User: The target is an EthD family reductase from a Thermoproteota archaeon, possibly a single domain of it.

Target sequence: MYKIFVIYPKPSNVQSFDEHYEKVHIELVKRLPKLKKLRINKIIGTPTGEAEYYLIAELLFDSKQDLETALNSKEMKEAARDAMKISEGKMKVFFAEEYEKV

Starting nanobody: QVQLQESGGGLVQPGGSLRLSCIASGRTSSLHNIGWFRQVPGKERTFVSGISTVWGVTYYVNSVKGRFTISRDRAKNTVYLQMNSLKPEDTAVYYCAASELNSNNEYWGQGTQVTVSS

The two are predicted to dock like this:
Amino acid sequence: MYKIFVIYPKPSNVQSFDEHYEKVHIELVKRLPKLKKLRINKIIGTPTGEAEYYLIAELLFDSKQDLETALNSKEMKEAARDAMKISEGKMKVFFAEEYEKV
Amino acid sequence: QVQLQESGGGLVQPGGSLRLSCIASGRTSSLHNIGWFRQVPGKERTFVSGISTVWGVTYYVNSVKGRFTISRDRAKNTVYLQMNSLKPEDTAVYYCAASELNSNNEYWGQGTQVTVSS
């Protein structure tokens, strides 16, 4: 599978971020073409204490072509606008191919 | 390295307008996002507006949407914040900030004071 990682730093207001993410942002992400699954990971810490990152979203696609179709869509532009707003311009984005070892 | 320098702050009456400028210099090609934050003394810095060239979007906190407009002059490496219909609650030090998409590097200006008072 192929995925987009979106990594959010700790927001200025955690309650406001959580409310907006759940009520607004997830609905924008659900509109993405070819999206197979959305995984949301709230970071609970590091080996040395508090983490500087708060949330990692994984947007999963069946193929690289499906990822590229979503990436080039108008729906992605609107989801990215909202993500930039709620991350205060500080989100990090990575594209990855998932491998599983037996 | 990237250096950011703000200008255009001042004193203005409620309902008035100001335009802030942020000039970027150095390795600006790595920046995907430039924007504005503001800080009231004794409070944490809060986000105002930003512009992303990677996504081709501008974005605003709800309290300024429709009143503030962010824009970019690529030839001058300058980002502007046009502030219209200013309110006393917009009084703050305004900081220009920039970030890279794939690193933790953040760059900040020194700030410019905006005061909205009768």

Where is the binding site?

Advisor: It spans a helical surface including target Leu71 and Met84, a loop from Glu88 to Met91, and a strand from Lys92 to Phe94. Numbering is sequential along each chain, not by an antibody scheme. However plausible, all structures and outcomes here are computed, not measured. Each mutant is compared with the template, the best design so far.

User: After p.Val57Glu and p.Glu106Leu, does the binder attach better?

Advisor: No, it is predicted to attach far less well. In the template, CDR2's Val57 rests against target Lys77 and Arg81, while CDR3's Glu106 forms a salt bridge with target Lys90. The mutant cannot be placed reliably, and either edit could be responsible.

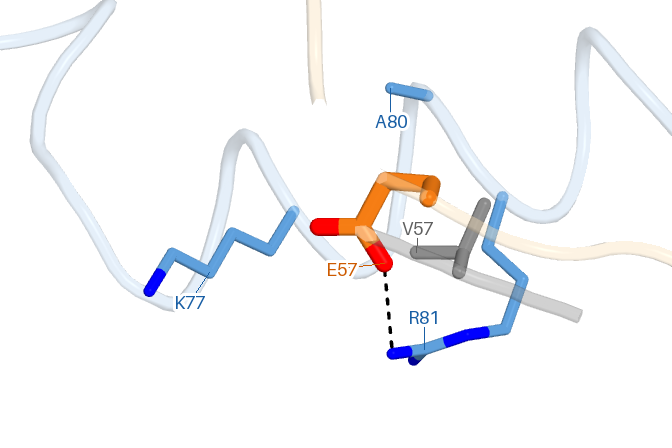
The p.Val57Glu edit, old side chain gray and new orange, with target Lys77, Ala80 and Arg81 in blue. Dashes in these pictures mark polar contacts in a single prediction; only those that persist from model to model count as bonds in the text.

User: Do p.Glu100Asp and p.Leu101Ser tighten or loosen the modelled complex?

Advisor: They loosen it greatly in the model. The template's Glu100 backbone hydrogen-bonds to target Lys92, and its Leu101 meets target Val93. Polar serine may suit that hydrophobic neighbour poorly, but no dependable arrangement emerges to show it.

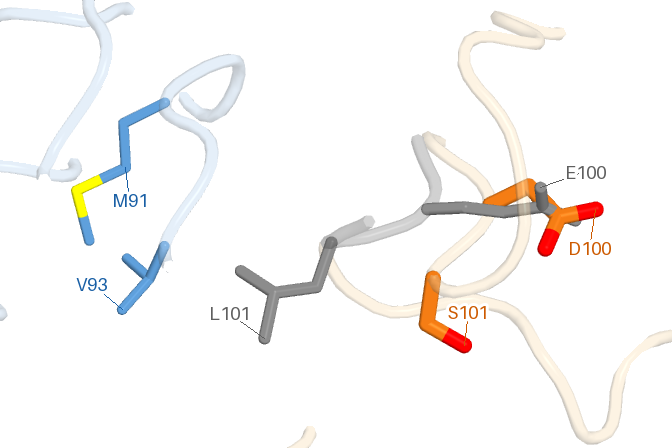
The p.Glu100Asp and p.Leu101Ser edits overlaid on the template's pose, near target Met91 and Val93.

User: Good or bad for binding: p.Leu101Ile with p.Asn102Phe?

Advisor: Very bad, by prediction. These CDR3 positions normally cover target Val93 and Phe94. Both replacements are hydrophobic, yet the mutant's placement is uncertain, suggesting that shape also matters along this strand.

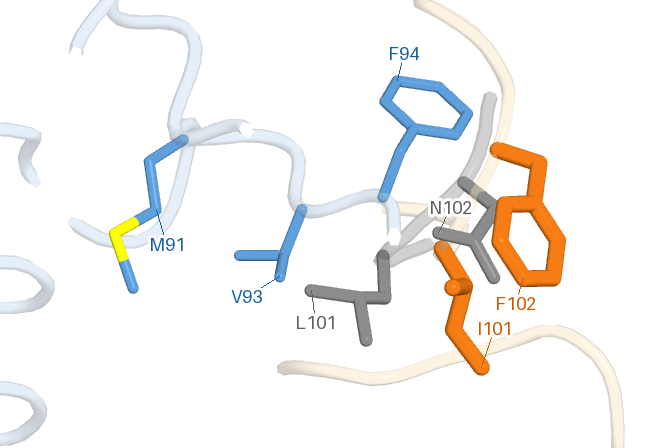
The p.Leu101Ile and p.Asn102Phe edits beside target Met91, Val93 and Phe94.

User: Is p.Gly56Asn harmful or helpful?

Advisor: Neither; it is computed as roughly neutral. A backbone hydrogen bond from CDR2 to target Lys77 gives way to a glancing contact. The starting design remains the template.

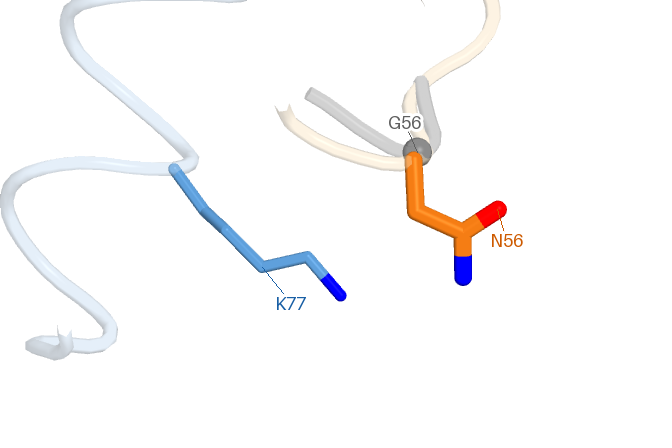
The p.Gly56Asn edit beside target Lys77.

User: With p.Val54Phe and p.Ser99Phe, is binding tightened or loosened?

Advisor: Tightened, by the look of the prediction. CDR2's Val54 has no stable partner, whereas phenylalanine reaches target Leu71. In CDR3, Phe99 trades serine's hydrogen bond to the target Gly89 backbone for packing against Gly89 and Lys90. Other contacts shift, and binder Asn62 loses its hydrogen bond to target Lys85. The rings probably bury more surface, though neither earns separate credit. Both enter the template.

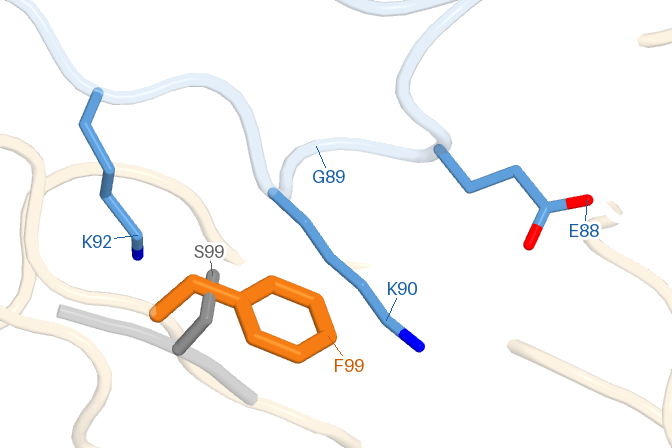
The p.Ser99Phe edit beside target Glu88, Gly89, Lys90 and Lys92.

User: After p.Asn33Ser and p.Phe99Trp, does the binder attach better?

Advisor: No, predicted attachment is about as before. CDR1's Ser33 preserves asparagine's hydrogen bond to the target Gly89 backbone. Binder Trp99 still lies against target Lys90 but leaves Gly89. Neither edit is kept.

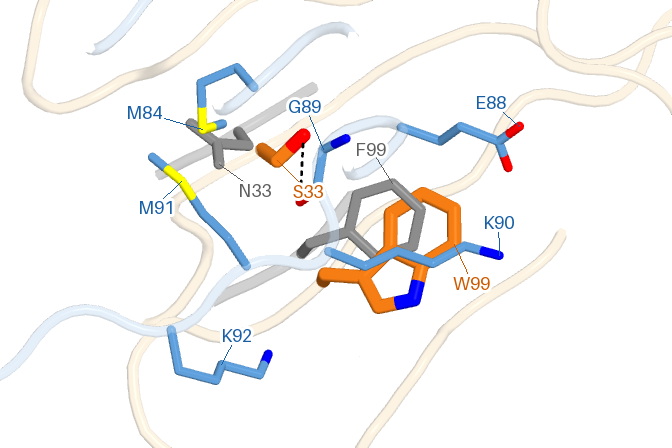
The p.Asn33Ser and p.Phe99Trp edits near target Met84, Gly89 and Lys90.

User: Do p.His32Leu and p.Asn102Thr tighten or loosen the complex?

Advisor: They tighten the modelled complex, and both join the template. CDR1's His32 has no consistent contact at this stage, while leucine reaches target Met91. Binder Thr102 settles against target Phe94, which asparagine only grazes. Both plausibly offer more nonpolar surface to hydrophobic partners. New hydrogen bonds also link binder Trp55 to the target Leu71 backbone, and binder Asn104 to target Glu52.

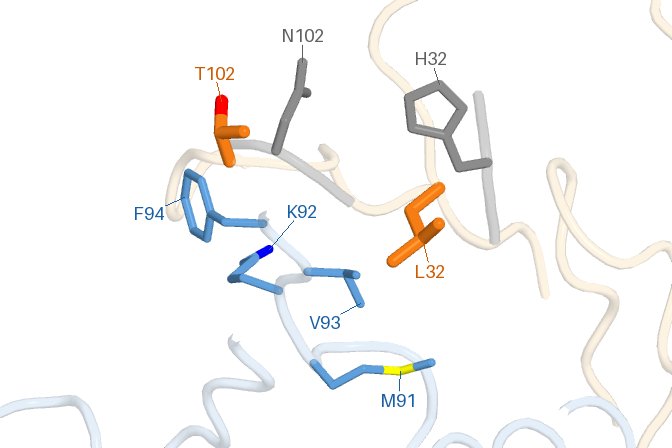
The p.His32Leu and p.Asn102Thr edits along target Met91 to Phe94.

User: Good or bad for binding: p.Phe99Lys with p.Leu101Ile?

Advisor: Very bad in the model. The edits replace the ring against target Gly89 and Lys90 and the leucine against target Val93, leaving no trustworthy binding geometry. Repulsion between lysines could contribute, as could isoleucine's branching near the backbone.

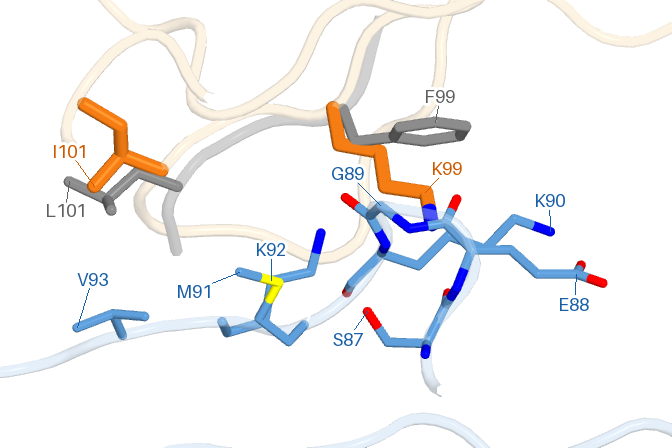
The p.Phe99Lys and p.Leu101Ile edits overlaid on the template's pose, along target Ser87 to Val93.

User: Is p.Glu100Asp alone harmful or helpful?

Advisor: Neither, by prediction, so the template stands. The hydrogen bond to target Lys92 uses the binder's backbone and survives the shorter side chain. This points to Ser101 as the earlier problem, although the template has since changed.

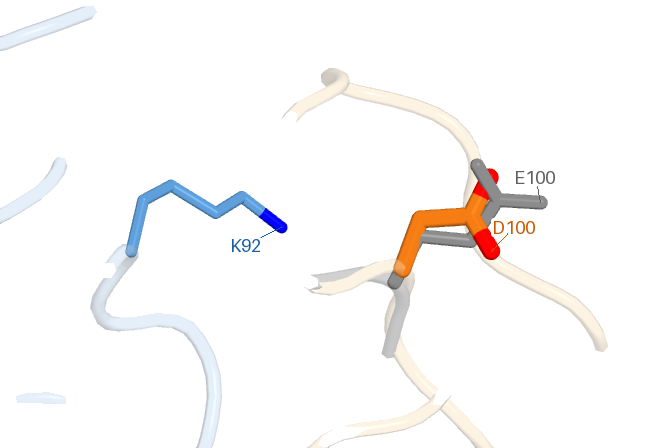
The p.Glu100Asp edit beside target Lys92.

User: With p.Leu101Ala, is binding tightened or loosened?

Advisor: Tightened, according to the model. Leucine's packing against target Val93 gives way to a hydrogen bond between the two backbones. Binder Leu32 also reaches that valine, and binder Trp55 gains target Lys77. A small side chain may let CDR3 sit closer to the strand. Ala101 is carried forward.

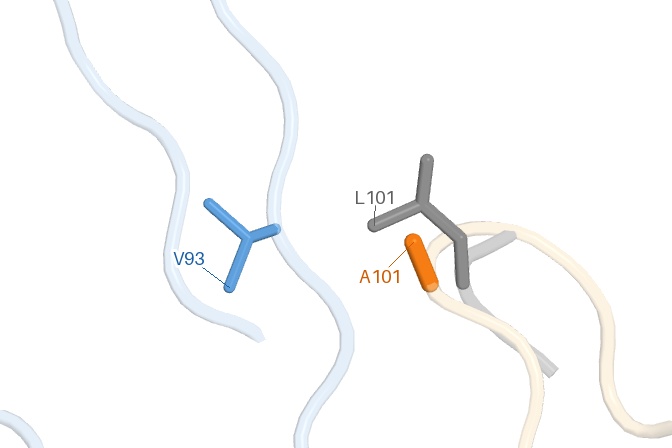
The p.Leu101Ala edit beside target Val93.

User: After p.Thr58Ser and p.Phe99Trp, does the binder attach better?

Advisor: No, it is expected to attach less well. CDR2's Ser58 keeps its backbone bond to target Arg81, but binder Trp99 again misses target Gly89. Despite gains around target Met84, CDR1 loses packing against target Met91 and Val93. Since tryptophan also appears in a neutral mutant, it cannot simply take the blame.

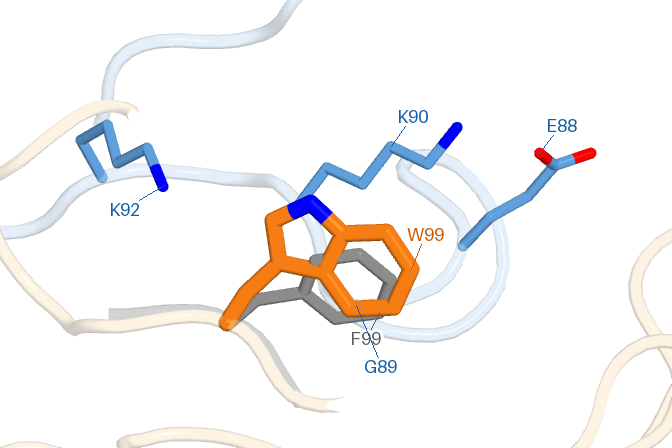
The p.Phe99Trp edit beside target Glu88, Gly89, Lys90 and Lys92.

User: Do p.Ile51Phe and p.Glu100Trp tighten or loosen the complex?

Advisor: They loosen the computed complex sharply. CDR2's position 51 only brushes target Met84 either way, and binder position 100 retains its backbone bond to target Lys92. The contacts do not explain this drop.

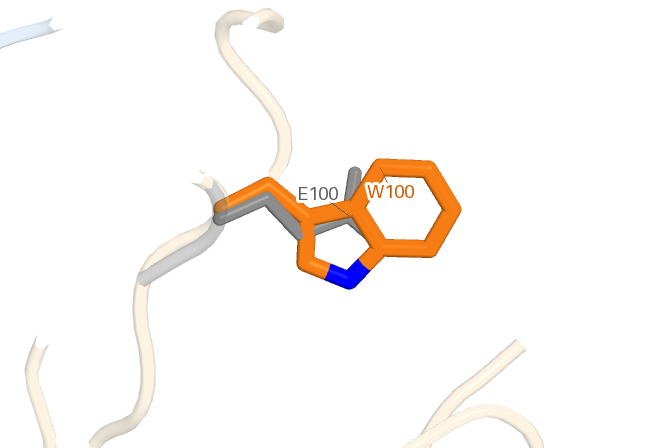
The p.Glu100Trp edit, with no target residue near enough to draw.

User: Good or bad for binding: p.Ser52Arg with p.Tyr59Arg?

Advisor: Very bad, as modelled. In CDR2, Ser52 skims target Met84, and Tyr59 lies against target Arg81 and Lys85. The mutant finds no convincing placement, perhaps because it brings bulky positive side chains to an already positive helix.

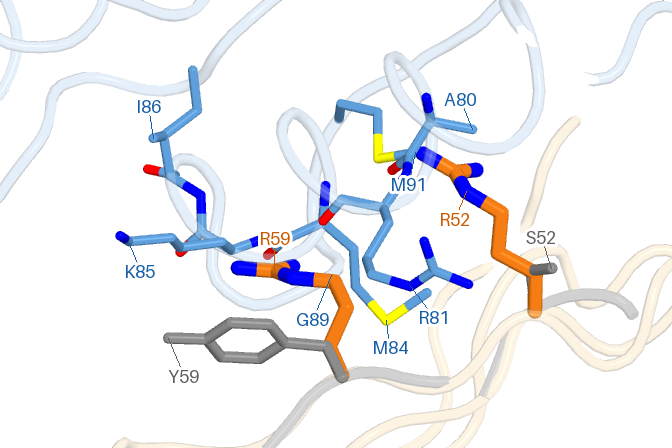
The p.Ser52Arg and p.Tyr59Arg edits overlaid on the template's pose, near target Arg81, Met84 and Lys85.

User: Are p.Trp55Phe and p.Thr102Ser harmful or helpful?

Advisor: Neither; the prediction is roughly neutral. Binder Phe55 gives up the hydrogen bond to target Leu71 and contact with Lys77, but keeps target Met76 and Ala80 and adds Val93. Binder Ser102 still meets target Phe94. New packing may offset the losses, and the template is unchanged.

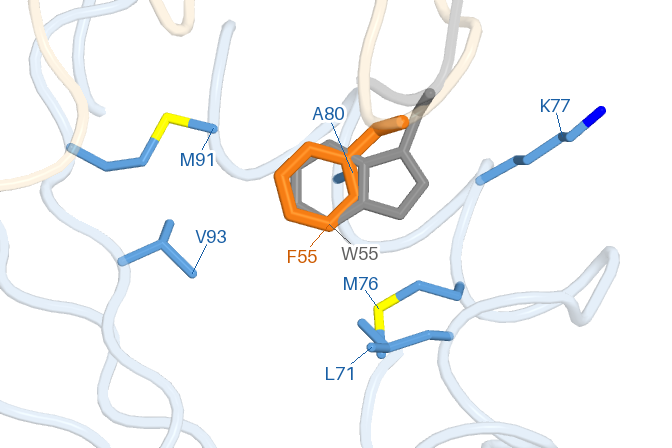
The p.Trp55Phe edit among target Leu71, Met76, Ala80 and Val93.

User: With p.Phe54Leu and p.Ala101Leu, is binding tightened or loosened?

Advisor: Loosened, the model suggests. Binder Leu54 loses the ring's contact with target Leu71. Binder Leu101 keeps the backbone bond to target Val93 and adds packing there, so that bond does not require alanine. However, binder Leu32 leaves target Val93, and binder Trp55 loses target Leu71 and Lys77. Either edit could contribute.

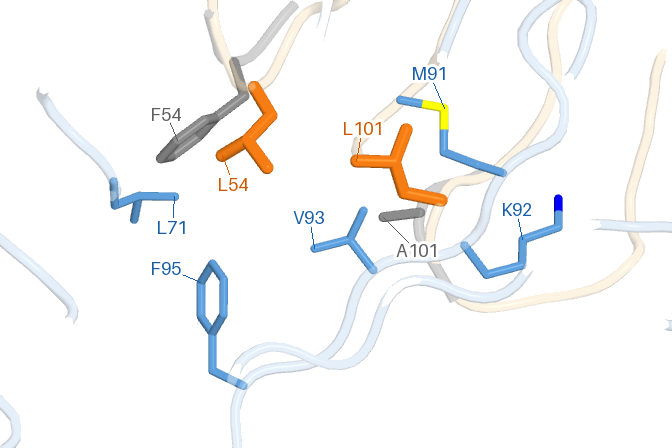
The p.Phe54Leu and p.Ala101Leu edits near target Leu71, Val93 and Phe95.

User: After p.Phe54Val and p.Phe99Arg, does the binder attach better?

Advisor: No, predicted attachment is far weaker. The rings facing target Leu71 and the target's Gly89 and Lys90 are gone, and no reliable complex emerges. Lost packing and repulsion from that lysine are both plausible causes.

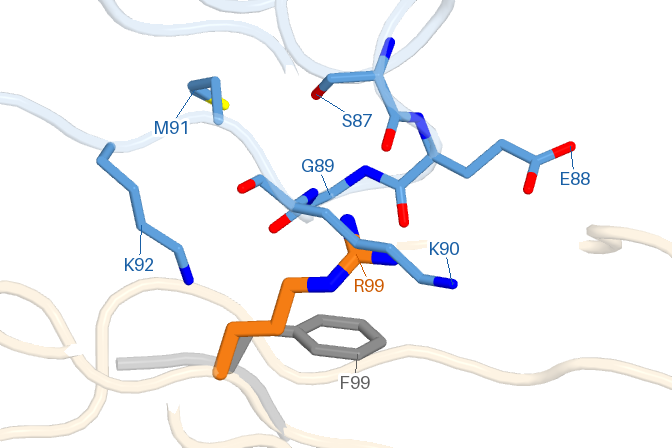
The p.Phe99Arg edit overlaid on the template's pose, along target Ser87 to Lys92.

User: Which design is best overall?

Advisor: The template carrying p.His32Leu, p.Val54Phe, p.Ser99Phe, p.Leu101Ala and p.Asn102Thr. It is predicted to bind far better than the start, with a confidently modelled interface.

Final sequence: QVQLQESGGGLVQPGGSLRLSCIASGRTSSLLNIGWFRQVPGKERTFVSGISTFWGVTYYVNSVKGRFTISRDRAKNTVYLQMNSLKPEDTAVYYCAAFEATSNNEYWGQGTQVTVSS

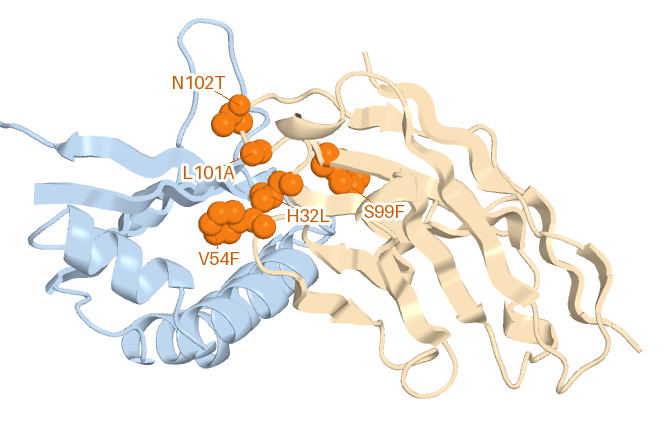
The final complex, target pale blue and binder pale orange, with side chains that differ from the start as orange spheres.

User: What does this target want from a binder?

Advisor: The predictions favor aromatic packing on the helices and loop: binder Phe54 against target Leu71, tryptophan or phenylalanine at 55 against target Met76 and Ala80, Tyr59 against target Arg81 and Lys85, and Phe99 against target Gly89 and Lys90. Acidic binder Glu106 pairs with that last lysine.

Along the strand, they favor backbone hydrogen bonds from binder positions 100, 101 and 103, with modest side chains: alanine at 101, threonine or perhaps serine at 102, and nonpolar Leu32 alongside.

They disfavor positive charges at binder positions 52, 59 and 99, serine or isoleucine at 101, large rings at 51, 100 and 102, shrinking Phe54, and replacing Val57 and Glu106 with glutamate and leucine. These warnings all come from paired edits, so individual blame remains uncertain.